# Shaping a minibinder against a divalent cation tolerance protein

Our target is a periplasmic divalent cation tolerance protein from Alphaproteobacteria.

Target sequence: MTGLIEVEVTCPDEESARQIARAALDARLVACANILPGVESLFHWQGQIDSETEVLLRMKAPDARFDRLCTVIAAHHPYELPAITALPLAAIGPGVADWVATECQDANT

The site has three parts: a loop and helix running from P12 through Q19, a helix end and loop from A74 to E80, and a pair of strands carrying W45, D50 and E52. Against it we set a minibinder of 66 residues.

Starting sequence: SRQLLEEILQTAKGQRFRDIIRTLEGKVAAFRAAGDEENARLLARPLEGHRERFARYVAEELRKRQ

Backbone model:
Amino acid sequence: MTGLIEVEVTCPDEESARQIARAALDARLVACANILPGVESLFHWQGQIDSETEVLLRMKAPDARFDRLCTVIAAHHPYELPAITALPLAAIGPGVADWVATECQDANT
Amino acid sequence: SRQLLEEILQTAKGQRFRDIIRTLEGKVAAFRAAGDEENARLLARPLEGHRERFARYVAEELRKRQ
């Protein structure tokens, strides 16, 4: 186990994804964020399957930061219930663990 | 008219816009109540963006329903 996760959440637009990414980076909870536009999302809404174009936000973080990261994402997200999920990183390239640890140090310890 | 606007606001897309805007308004207010003006300011930008997109949606739907 690497102790690292890839956290994913869909957003209604790029500006919202960017603002959430900035909040998470400023809080030192993630090492980086990827913003992938052009996601077609299908979901149940008022008894129908509906669709929208969304933006996928992906962030690398230590797994220990997940609960705090969820709090920050939820506080800045335009949805009342954002779909926050995490995938464990089964393997990582050399230096990635040190890089994530360095970037995710609390500024106000 | 008022009835036409009410029809637009009750569409699925109209309801989603209203839910998003209401959610962001609440989160801006929560940050301001906590004295966190920096985060309140950061959320105000996407809030205004959704308000603008909502206004465009309403204008387009009004045009379709002439």

The binder's second helix reaches from the target's strands to its A74–E80 stretch. Its third helix runs from target H76 across to P12 and D13.

The structures here are computer models, and every effect on binding is predicted from them, not measured. Each design is built from, and compared with, the best so far, which we call the template.

## L42K

We begin on the binder's third helix, where L42 only grazes target Q19. Replacing it with lysine is predicted to boost binding. K42 rests against Q19 and forms a salt bridge with target D26, while binder Q15 gains a hydrogen bond to target Q46 and binder N39 packs against target H76. A long, charged side chain probably suits this polar edge better than leucine. L42K joins the template.

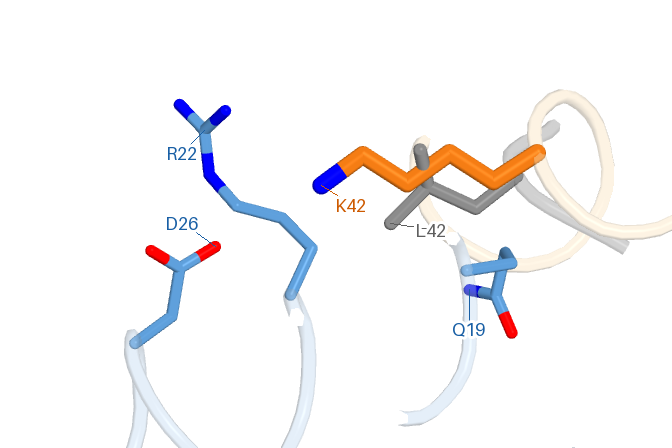
L42K beside target Q19, R22 and D26, with the old side chain in gray, the new one in orange and target residues in blue. Only one of the repeated predictions is pictured each time, with dashes for its possible hydrogen bonds; the text counts only contacts that most of the models share.

## L43I

Next door, binder L43 leans on target H76, and we exchange it for its isomer, isoleucine. This design comes out behind in the prediction. I43 only brushes target Q19, A75 and H76, suggesting that a side chain branched so near the backbone cannot fill the same space. We keep leucine.

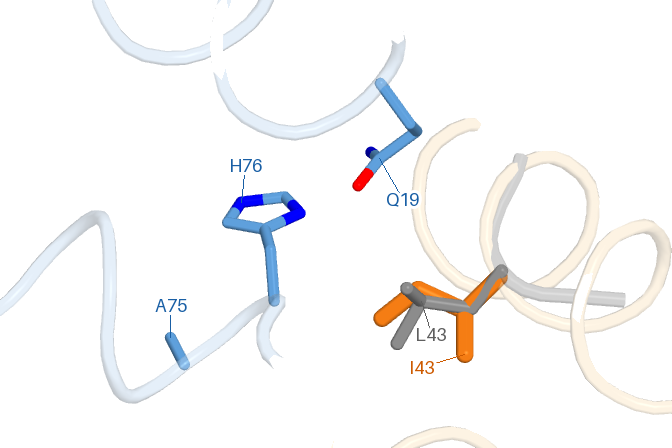
L43I with target Q19, A75 and H76.

## L43A

Now we shorten the same leucine, the partner of target H76, to alanine. The substitution is expected to reduce affinity. A43 has no lasting contact with the target, and binder K27 loses its hydrogen bond to the backbone of target Y79. A methyl group is presumably too short to reach the histidine.

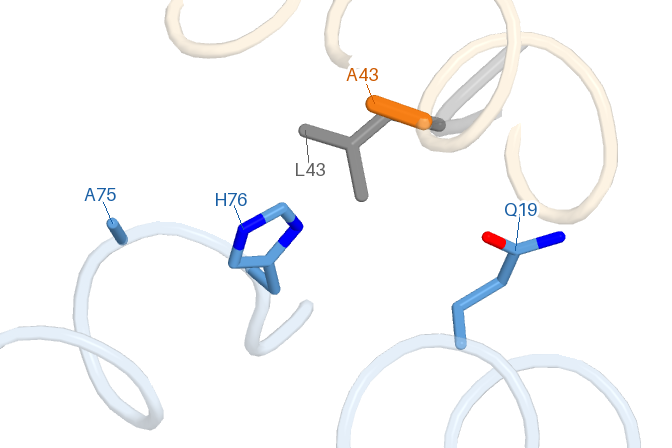
L43A facing target Q19, A75 and H76.

## L43Y

What about an aromatic ring where binder L43 meets target H76? With tyrosine, the design is far inferior by the score. No reliable bound arrangement emerges, so we have no new contacts to read. The ring may be too bulky for the space.

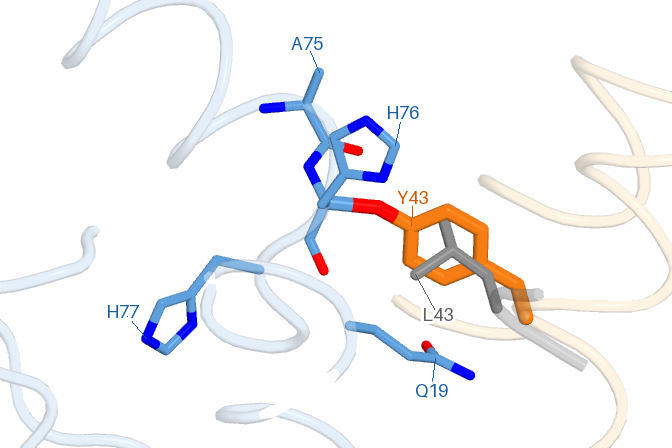
L43Y shown with target Q19, A75, H76 and H77.

## K27L

On the second helix, binder K27 hydrogen-bonds to the backbone of target A74, H77 and Y79. Leucine in its place is predicted to diminish binding sharply, and the binder can no longer be placed with confidence. Backbone carbonyls at the end of a helix make good partners for a lysine's amino group. Leucine's side chain offers them neither charge nor hydrogen bonds, which likely explains the loss.

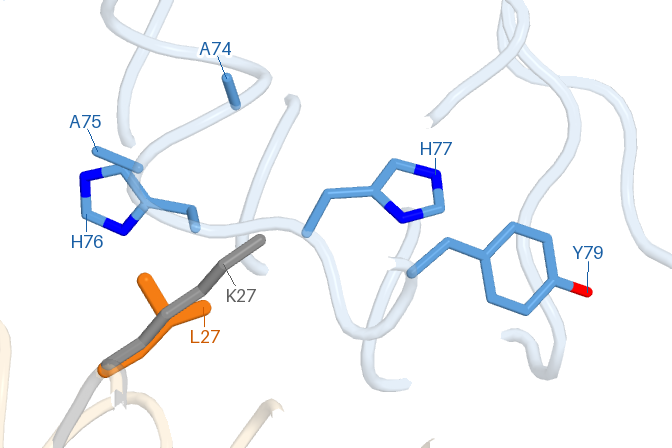
K27L laid onto the template's pose, near target A74, A75, H76, H77 and Y79.

## I20L

Two turns back, binder I20 lies against target Y79, and we make it leucine. Predicted binding is essentially unchanged. L20 touches target P12 and P78 as well as Y79, and binder H50 picks up a hydrogen bond to target D13. Notice that extra contacts need not bring an advantage. Either hydrophobic shape seems adequate, and the template keeps I20.

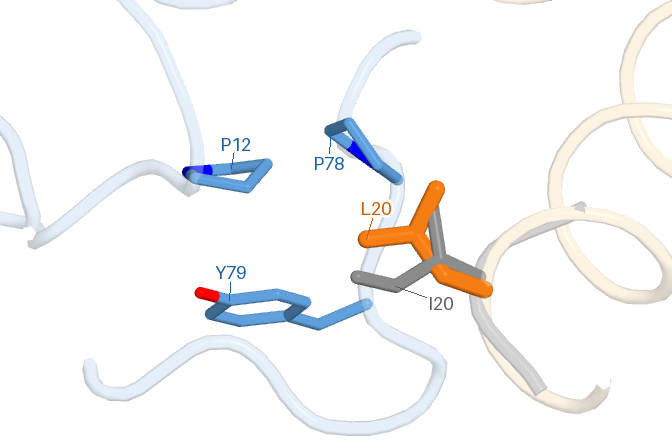
I20L among target P12, P78 and Y79.

## N39H

Binder N39, on the third helix, sits against target H76. When it becomes histidine, the design falls behind in the prediction. H39 still packs against H76, so the contacts give no clear explanation. Asparagine stays.

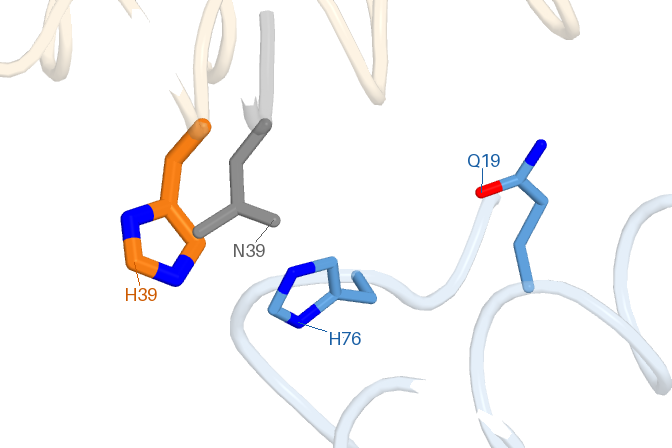
N39H near target Q19 and H76.

## L24Y

Back on the second helix, binder L24 touches target P78, and we substitute tyrosine. Affinity is expected to drop steeply, and the modelling settles on no trustworthy placement. Aromatic rings often pair well with proline, but there may be too little room for one here.

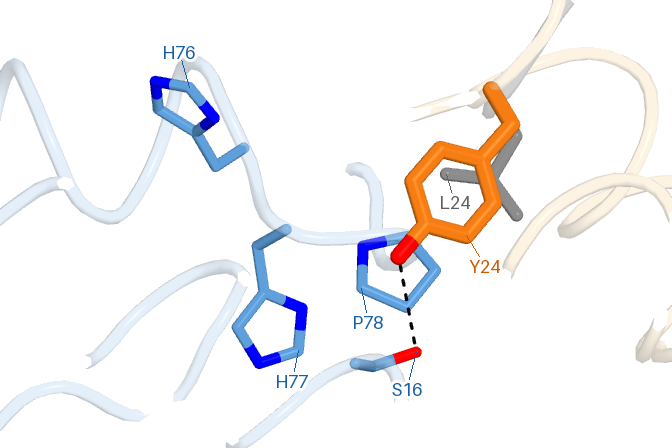
L24Y with target S16, H76, H77 and P78.

## R45K

In the current template, binder R45 on the third helix makes only glancing contact with target E15. Changing it to lysine leaves the design about level by the score. K45 packs against E15 and keeps the positive charge, which may be why the two seem interchangeable. The template retains arginine.

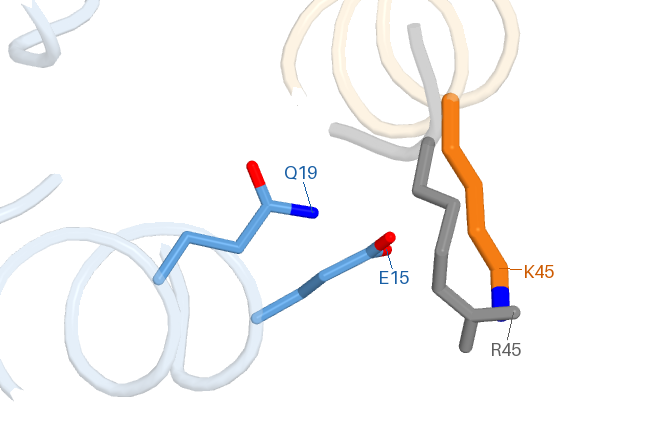
R45K alongside target E15 and Q19.

## L24I

We return to binder L24, against target P78, and try isoleucine. This is predicted to diminish binding. I24 still touches P78, so no lost contact accounts for the result. A subtly poorer fit, or isoleucine's weaker preference for helices, could be responsible.

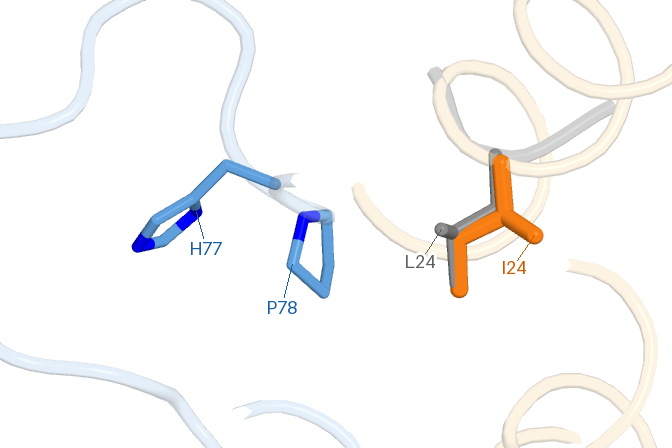
L24I next to target H77 and P78.

## N39L

Here binder N39, the neighbour of target H76, becomes leucine, similar in size but nonpolar. The design is inferior by the score. L39 keeps the H76 contact, but binder F31 loses its own. Also gone are the hydrogen bond from binder K27 to target Y79 and the salt bridge from binder K42 to target D26. Leucine appears to unsettle the surrounding interface.

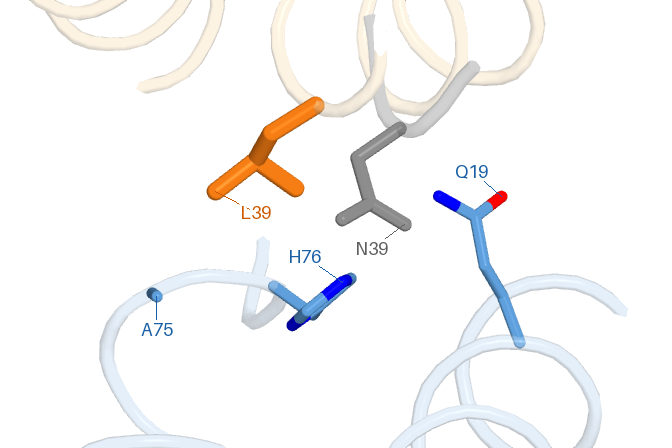
L39 in place of N39, with target Q19, A75 and H76.

## H50Q

Further along the third helix, binder H50 rests on target P12. With glutamine there, the design comes out ahead in the prediction. Q50 keeps that contact and adds a hydrogen bond to target D13. Elsewhere, binder K13 forms a salt bridge with target E52, and binder P46 meets target S16.

The flexible amide may fit this loop better. The D13 bond is unlikely to be the whole story, though, since H50 also makes one in several designs that bring no gain. The template now carries L42K+H50Q.

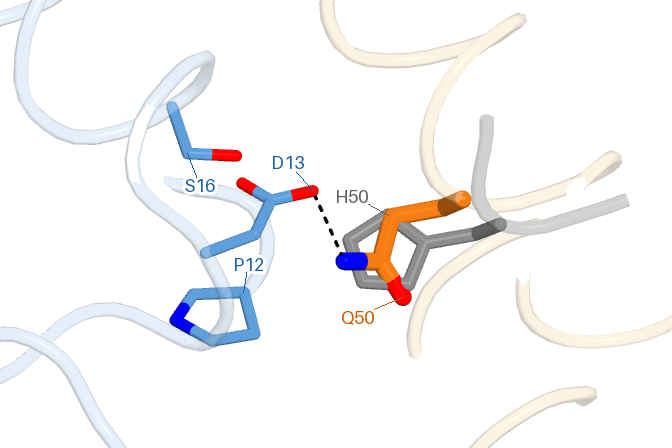
H50Q beside target P12, D13 and S16.

## L43K

On this template, we put lysine where binder L43 packs against target H76. The substitution is expected to reduce affinity greatly. K43 still lies against H76 and hydrogen-bonds to both it and target Q19, but binder K42 loses its packing against Q19 and its salt bridge with target D26. The new bonds probably cannot repay the cost of partly burying a charge.

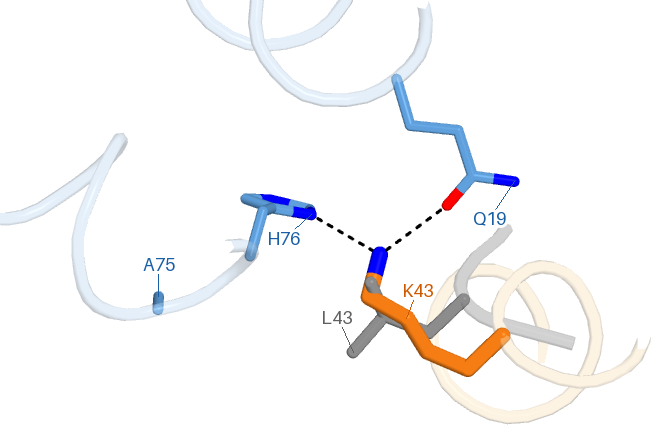
L43K with target Q19, A75 and H76.

## N39H with Q50 in place

We again swap binder N39, which contacts target H76, for histidine, now with H50Q present. This time the design lands far behind in the prediction. H39 touches H76 as before, and the contacts explain neither the setback nor its greater size.

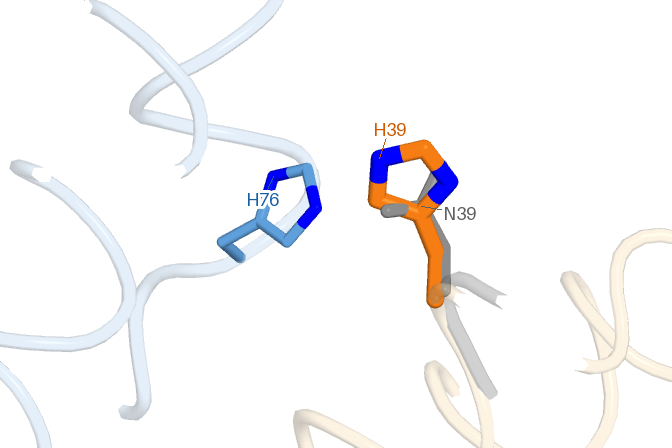
N39H and target H76.

## S1N

At the binder's N-terminus, S1 sits in a loop with no persistent target contact. Asparagine there makes no appreciable difference to predicted binding. N1 does not engage the target either, which is the likely reason. We keep serine.

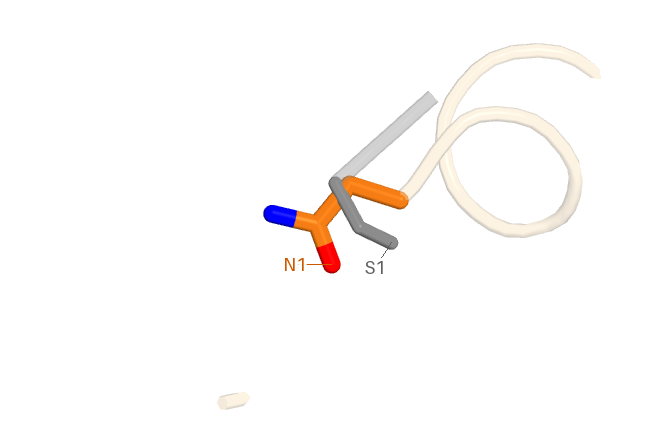
S1N, with no target residue near enough to draw.

## P46L

Within the third helix, binder P46 lies against target E15, S16 and Q19. Changing it to leucine is expected to enhance affinity. L46 touches the same residues, and binder T23 now reaches target E80. Meanwhile, binder K42 loses its salt bridge with target D26, and binder R45 and R53 stop packing against target E15 and D13, respectively.

The contacts alone do not explain the gain. Proline lacks the backbone NH that a helix uses for hydrogen bonding, so leucine may give a more regular helix as well as a fuller fit. P46L joins the template.

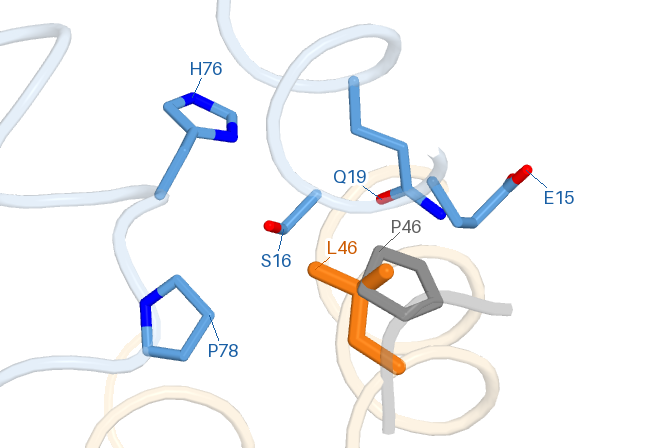
P46L with target E15, S16, Q19, H76 and P78.

## L42K+H50Q+P46L

The best design overall combines these three substitutions, all on the third helix, and comes out far ahead of the start in the prediction. Its interface is modelled with confidence.

Final sequence: SRQLLEEILQTAKGQRFRDIIRTLEGKVAAFRAAGDEENARKLARLLEGQRERFARYVAEELRKRQ

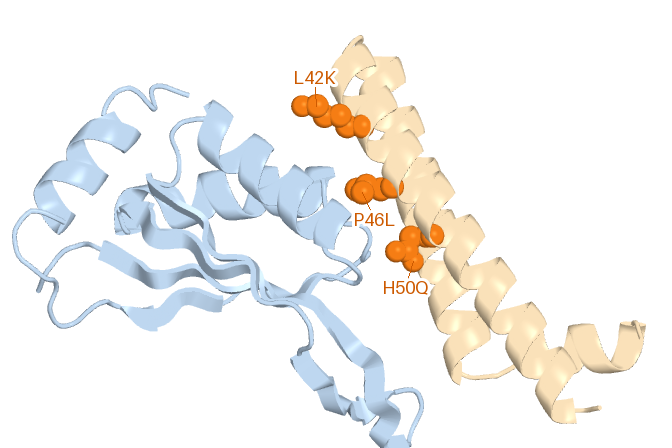
The whole final complex, with the target in pale blue, the binder in pale orange and the side chains of L42K+H50Q+P46L as orange spheres.

## What this target wants from a binder

Around target A74 to Y79, the predictions favor a close fit: binder K27 to bond with the backbone, L24 against target P78, and L43 and the small, polar N39 against target H76. Binder T23, F31 and I20 pack alongside, with leucine serving about as well at position 20.

Along target P12 to Q19, they favor leucine at binder position 46, flanked by flexible polar side chains, K42 and Q50. In the final model, K42 holds target Q19 through a backbone hydrogen bond, so its earlier salt bridge appears dispensable. Positive charges meet the target's acids, with binder R53 at D13, K13 at E52, and R16 at D50 and E52, although no substitution tests those three.

The predictions argue against removing the binder's lysine at 27, placing tyrosine or isoleucine at 24 or 43, shrinking 43 to alanine or charging it with lysine, and using histidine or leucine at 39. They also favor leucine over proline within the third helix. Throughout, how well a side chain suits its surroundings seems to matter more than how many contacts it makes.